The target is acyl carrier protein from Rhizobiaceae: MEISGLPSRDASHQERTPIGNSRAEVAGRVREIIIEQLGVDAALAVDDASIVEDLGADSLELAQIVMMIEDEFDVEIPEEAADAITTVGTAIDFVVASTAKS

The starting nanobody, numbered straight along its chain, is: EVQLVESGGGLVQPGGSLRLSCAASGSVLSRNPTAWYRQAPGKGRELVAGISSRGRTVYADSVKGRFTISRDNAKNTLYLQMNSLRPEDTAVYYCAFVGRNERLGRHVQYWGQGTLVTVSS

Backbone model:
């Protein structure tokens, strides 16, 4: 029986739970922002890559990236949390945690 | 398709003012952070000012207190008010944003063609 009484999901009963975006979806969108903003090769934007040290962002560019992430995901990143965003992976992890609260 | 068209550049004396405009297609400014960049002769392109879709602004230290980024969502226009201009502000100024390109299915950075600002006596 393929039809359920609730047509909300065909087979993916829980993959789109209302708790937020998957880490994979967030990672893809965060990496795209960083790559396009800094003009770097996508292969360099791995989770362990330091946004400043490895990808060459200065402090203004990092602040802009943070603002773009806030807008993309409709989250607020306080200064203290923004200071902790040092690698591509930490940016992804913060967004995942923040969208799970919302 | 996305279009960004800068205007308002020109020759101005040190201490003068200019207001740059960037006309954007669609609802780009209300849904995306946007920014002004500049590129001086012999230098790379640098971020000057950015504004989020919520109105949060950031500025390069070299322009704080002199430049103001703003936008008018009803006119789909991004502005850069430049006061107290100095010779080192001479550059081609670009507006830019990163947005999702539906055809490519990914984020792409879009640029205008640039408008030249020359600060010289």
């Amino acid at each position: 029986m393929e039809i359920s009484g609730l047509p909300s999901r065909d087979a993916s009963h829980q993959e789109r739970t209302p708790i937020g975006n998957s880490r994979a979806e967030v990672a893809g969108r965060v990496r795209e922002i960083i790559i396009e903003q800094l003009g770097v090769d996508a292969a360099l934007a791995v989770d362990d890559a330091s946004i400043v040290e490895d990808l060459g962002a200065d402090s203004l560019e990092l602040a802009q990236i943070v603002m773009m992430i806030e807008d993309e995901f409709d989250v607020e990143i306080p200064e203290e949390a923004a200071d902790a965003i040092t690698t591509v992976g930490t940016a992804i992890d913060f967004v995942v945690a923040s969208t799970a609260k919302s | 398709e996305v279009q960004l068209v800068e205007s308002g550049g020109g020759l101005v004396q040190p201490g003068g003012s200019l207001r740059l405009s960037c006309a954007a297609s669609g609802s780009v400014l209300s849904r995306n952070p946007t920014a002004w960049y500049r590129q001086a002769p012999g230098k790379g392109r640098e971020l000057v000012a950015g504004i989020s879709s919520r109105g949060r602004t950031v500025y390069a230290d070299s322009v704080k207190g002199r430049f103001t980024i703003s936008r008018d969502n009803a006119k789909n226009t991004l502005y850069l008010q430049m006061n107290s201009l100095r010779p080192e502000d001479t550059a081609v100024y670009y507006c830019a944003f990163v947005g999702r390109n539906e055809r490519l299915g990914r984020h792409v950075q879009y640029w205008g063609q640039g408008t030249l600002v020359t600060v010289s006596s």

All structures and binding effects here are computed predictions, not measurements.

The first swap is valine 58 to asparagine, in the binder's CDR2. The parent, meaning the best design so far, has no reliable placement on the target, so Val58's contacts are unknown. Predicted affinity stays level, and the parent is kept. Asn58 only grazes the target's Leu60, Ala63 and Met67, probably too lightly to matter.

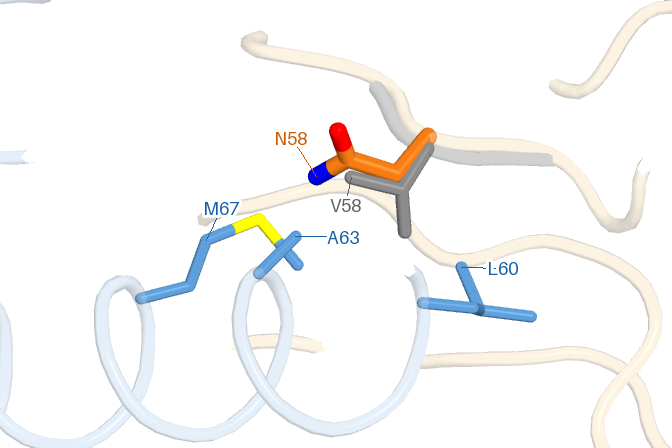
Valine 58 to asparagine, with the parent overlaid on the variant's pose: old side chain gray, new one orange, and target Leu60, Ala63 and Met67 blue. In every panel, a dashed line is a polar contact in that particular model; some don't hold up in repeat predictions, and the text doesn't count them.

Valine 58 to threonine keeps the branched shape but trades a methyl for a hydroxyl. With the parent as the baseline, this lowers predicted affinity. Neither design docks convincingly, so contacts can't say why.

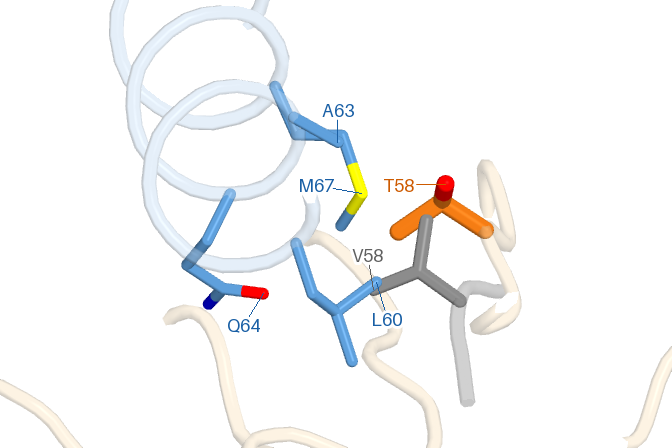
Valine 58 to threonine, with target Leu60, Ala63, Gln64 and Met67.

The next variant pairs serine 52 to glutamate in CDR2 with glycine 105 to tyrosine in CDR3, neither position having known contacts. Modelled affinity after the two swaps is reduced. The placement stays uncertain, and neither swap can be blamed alone.

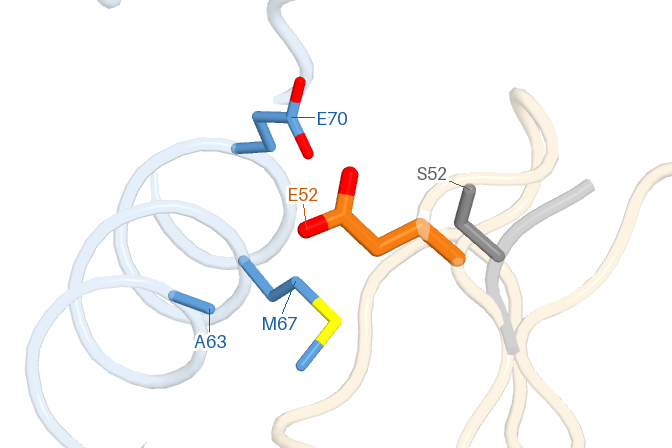
Serine 52 to glutamate, parent overlaid on the variant's pose, with target Ala63, Met67 and Glu70.

Proline 33 to leucine replaces a rigid CDR1 residue with a larger, more flexible hydrophobe. For this variant, the expected strength of binding shrinks. There is no dependable pose, before or after, to explain it.

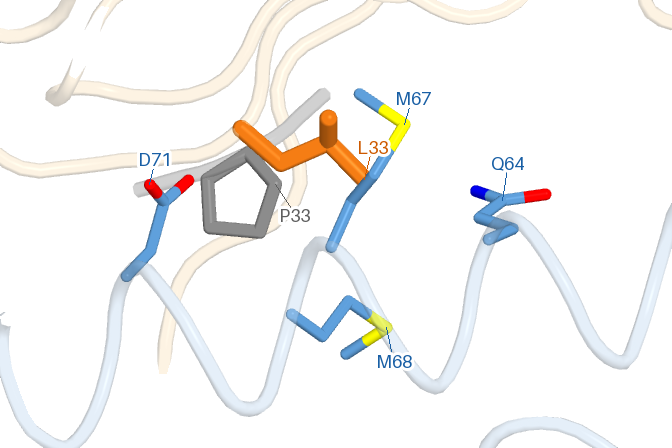
Proline 33 to leucine, with target Gln64, Met67, Met68 and Asp71.

Arginine 56 to tryptophan puts a big aromatic in CDR2. Checked in silico, it looks like a downgrade. Contacts remain unresolved, but giving up a positive charge plausibly hurts against such an acidic target.

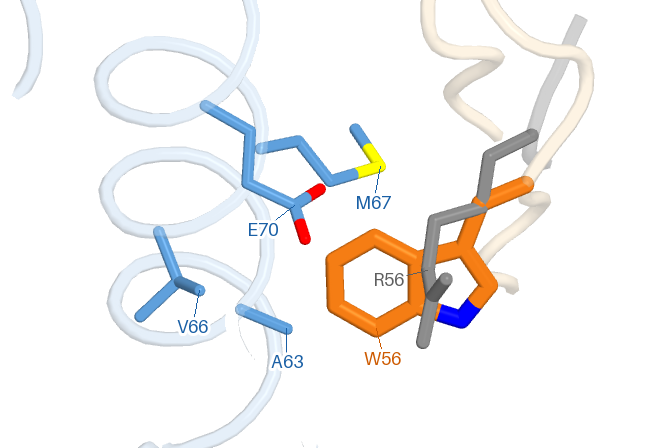
Arginine 56 to tryptophan, with target Ala63, Val66, Met67 and Glu70.

Nearby in CDR2 comes arginine 54 to tyrosine. In predicted binding, the advantage goes to the parent. Neither has a settled pose, so the lost charge is again only a suspect.

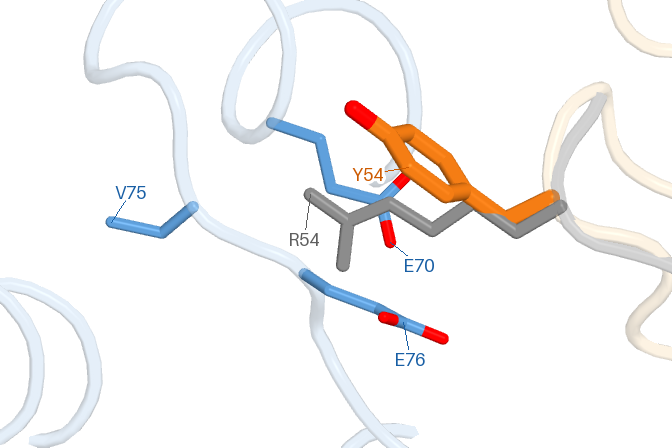
Arginine 54 to tyrosine, parent overlaid on the variant's pose, with target Glu70, Val75 and Glu76.

Arginine 56 to leucine tries a smaller hydrophobe than tryptophan. Computed affinity falls relative to the parent. The binder still isn't reliably placed, but two differently shaped replacements losing suggests that arginine itself is useful here.

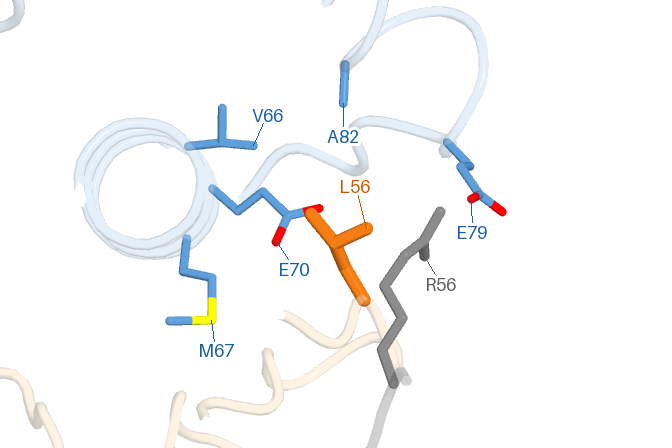
Arginine 56 to leucine, with target Val66, Met67, Glu70, Glu79 and Ala82.

Arginine 54 to valine makes that CDR2 side chain short and branched. Against the parent, the swap lowers modelled affinity. There are no trustworthy contacts to read, though the result fits a preference for positive charge in this loop.

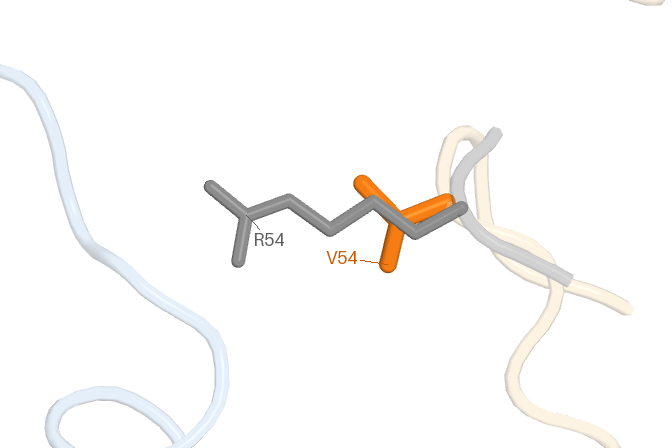
Arginine 54 to valine, parent overlaid on the variant's pose, with no target residue near enough to draw.

In CDR3, histidine 107 to tyrosine changes another residue with no assignable partners. Predicted affinity is improved, and this variant becomes the parent. The binder now takes a defined pose, with Tyr107 lying against the target's Glu32, Ile33 and Glu72 and hydrogen bonding to Glu72. A larger ring tipped with a hydroxyl probably anchors the loop by supplying packing and a polar bond together.

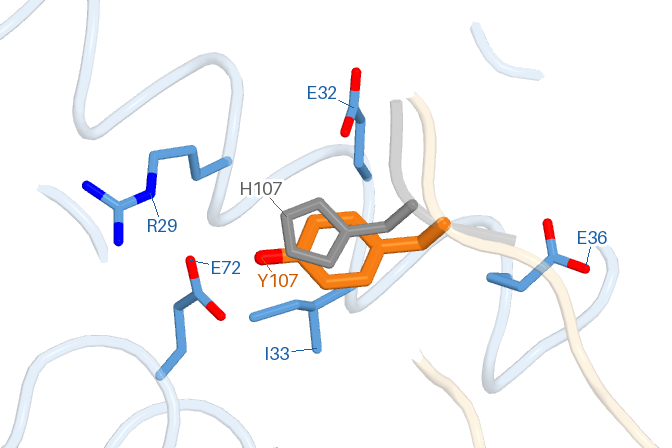
Histidine 107 to tyrosine, with target Arg29, Glu32, Ile33, Glu36 and Glu72.

Serine 52 to alanine removes the hydroxyl from a CDR2 residue that rests on the target's Met67. The computed strength of binding shrinks, and the pose becomes uncertain. The hydroxyl may help shape the loop, though the Met67 contact alone doesn't explain the loss.

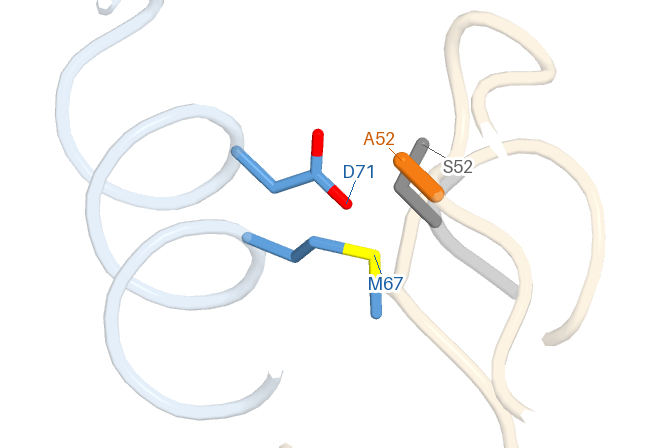
Serine 52 to alanine, with target Met67 and Asp71.

Arginine 106 to leucine changes a CDR3 residue that just brushes the target's Glu32 and Glu36. On the computer, this looks like a step down, with no clear docking left. Even a lightly touching arginine may offer useful attraction to those carboxylates.

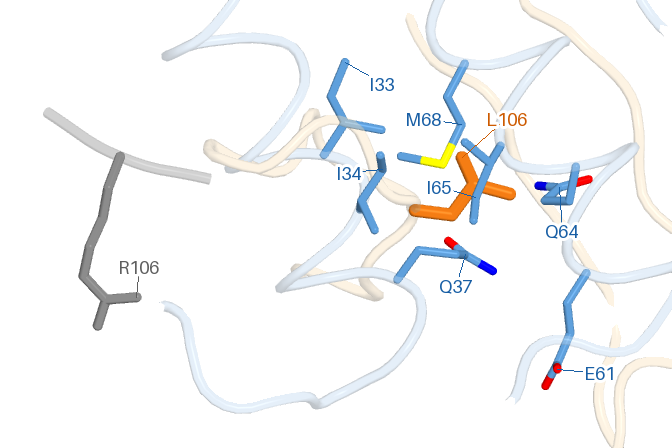
Arginine 106 to leucine, variant overlaid on the parent's pose, with target residues including Ile33, Gln37, Gln64 and Met68.

Glycine 50 to threonine adds a side chain where CDR2 hardly reaches the target's Gln64 and Met67. Predicted binding is a tie, so the parent stays. Thr50 packs against both residues. Elsewhere, binder Pro33 gains contact with target Met67, binder Tyr37 hydrogen bonds to target Gln64, and binder Val98 meets target Gln37. Why these additions bring no net gain isn't apparent from the contacts.

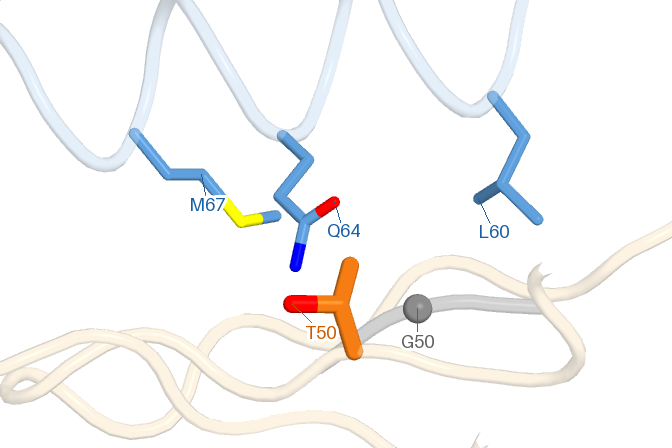
Glycine 50 to threonine, with target Leu60, Gln64 and Met67.

Arginine 54 to tyrosine returns, now in a parent where Arg54 forms a salt bridge with the target's Asp74. Modelled affinity falls, and the variant has no firm placement. Tyrosine can't make that ion pair, which is the likely cost.

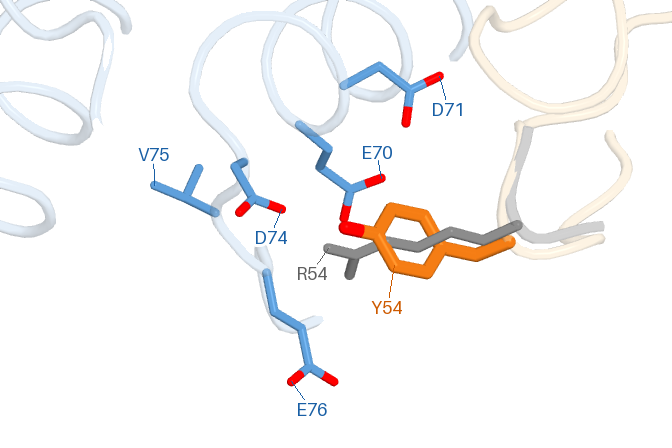
Arginine 54 to tyrosine, with target Glu70, Asp71, Asp74, Val75 and Glu76.

Arginine 106 to tyrosine puts a ring at the CDR3 position that skims the target's Glu32 and Glu36. Compared with the parent, it lowers predicted affinity sharply and leaves the pose unresolved. Both replacements here remove a positive charge, which may matter, but such light contacts don't account for the size of this drop.

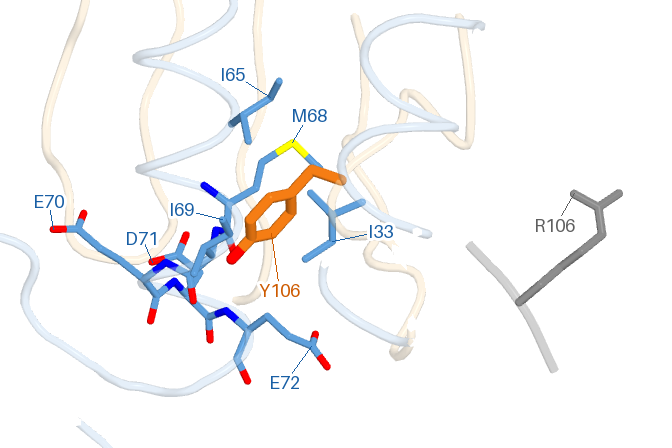
Arginine 106 to tyrosine, variant overlaid on the parent's pose, with target residues including Ile33, Met68, Asp71 and Glu72.

Another variant combines arginine 54 to lysine in CDR2 with glutamine 109 to methionine in CDR3. In the parent, Arg54 pairs with target Asp74, while Gln109 leans on target Glu36 and makes a backbone hydrogen bond to it. Expected affinity is improved, and both swaps carry forward. Lys54 keeps the salt bridge, Met109 keeps the backbone bond but now packs against target Gln37, and binder Tyr107 gains a hydrogen bond to target Arg29. The shifted packing or the added bond could explain the gain, but neither swap is tested alone.

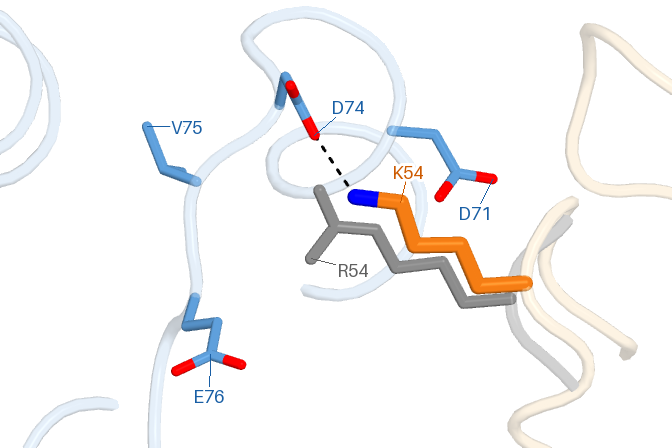
Arginine 54 to lysine, with target Asp71, Asp74, Val75 and Glu76.

Valine 58 to asparagine comes up again, with Val58 now sitting against the target's Leu60 and Met67. The modelled strength of binding shrinks. Asn58 makes only glancing contact with those two and target Ala63, and binder Arg56 loses its packing against Met67. A polar amide probably suits this greasy patch poorly. The same swap may have been neutral earlier because that parent had no settled interface to disturb.

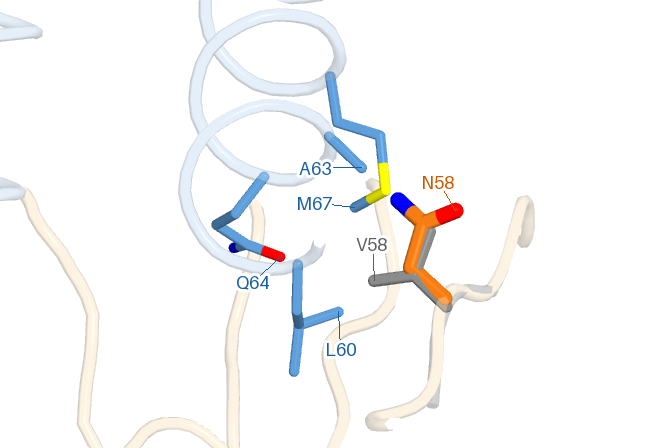
Valine 58 to asparagine, with target Leu60, Ala63, Gln64 and Met67.

Valine 98 to tyrosine enlarges a CDR3 residue that contacts the target's Glu36, Gln37 and Met68. Checked in silico, it looks like a major downgrade, and the binder no longer docks reliably. The ring is probably too bulky for the space valine fills.

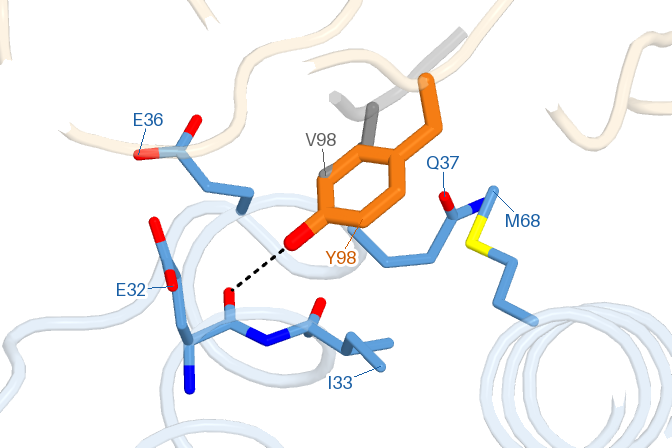
Valine 98 to tyrosine, with target Glu32, Ile33, Glu36, Gln37 and Met68.

Proline 33 to threonine changes a CDR1 residue lying against the target's Met68 and Asp71. In predicted binding, the advantage goes to the variant by a wide margin, and it becomes the parent. Thr33 packs against target Met67 and Met68, hydrogen bonds to the Met67 backbone, and bonds to Asp71 through both its side chain and its backbone. Proline has neither a hydroxyl nor a backbone NH, so the new donors likely drive the gain. Leucine also restores the NH yet lost in the starting design, which hints that a small, polar side chain matters too.

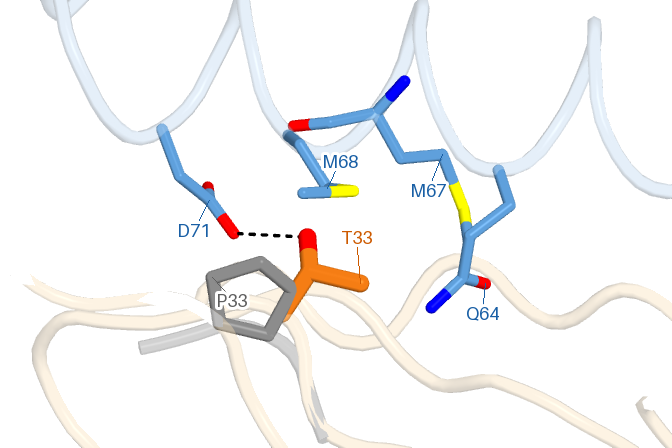
Proline 33 to threonine, with target Gln64, Met67, Met68 and Asp71.

That variant is the best overall and is predicted to bind far better than the start. It carries proline 33 to threonine, arginine 54 to lysine, histidine 107 to tyrosine and glutamine 109 to methionine: EVQLVESGGGLVQPGGSLRLSCAASGSVLSRNTTAWYRQAPGKGRELVAGISSKGRTVYADSVKGRFTISRDNAKNTLYLQMNSLRPEDTAVYYCAFVGRNERLGRYVMYWGQGTLVTVSS

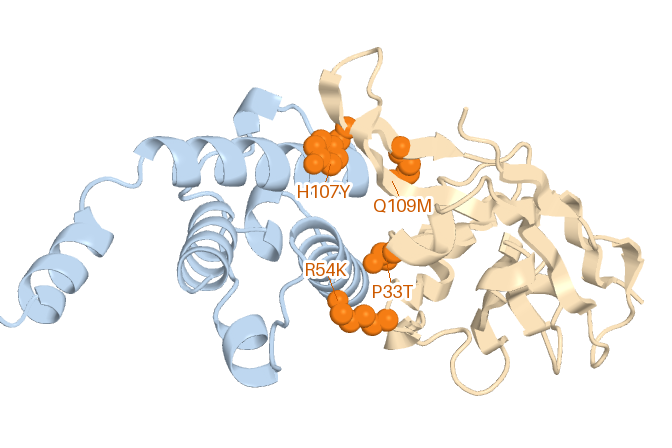
The whole final complex, target pale blue and binder pale orange, with side chains that differ from the start as orange spheres.

For this target, the predictions favor a binder that covers the hydrophobic helix surface at Leu60, Met67 and Met68 while offering hydrogen bond donors and positive charges to the surrounding acids. The clearest gains come from a small hydroxyl-bearing residue at binder position 33, engaging target Met67 and Asp71, and a tyrosine at 107, spanning target Arg29, Glu32, Ile33 and Glu72.

Around those anchors, the models favor lysine or arginine at binder position 54 for target Asp74, and arginine at 56, which forms a salt bridge with target Glu70. They also favor keeping the binder's Ser52, Arg106 and compact valines at 58 and 98. Binder Met109 fits against target Gln37, though its own contribution is unknown. Three untested binder residues complete the interface: Ser53 bonds to target Asp71, framework Tyr37 bonds to target Gln37, and framework Leu47 covers target Leu60, Glu61 and Gln64.

The predictions argue against trading the binder's positive charges at 54, 56 or 106 for hydrophobic or aromatic side chains, making 58 polar, trimming 52 to alanine, or putting a large ring at 98.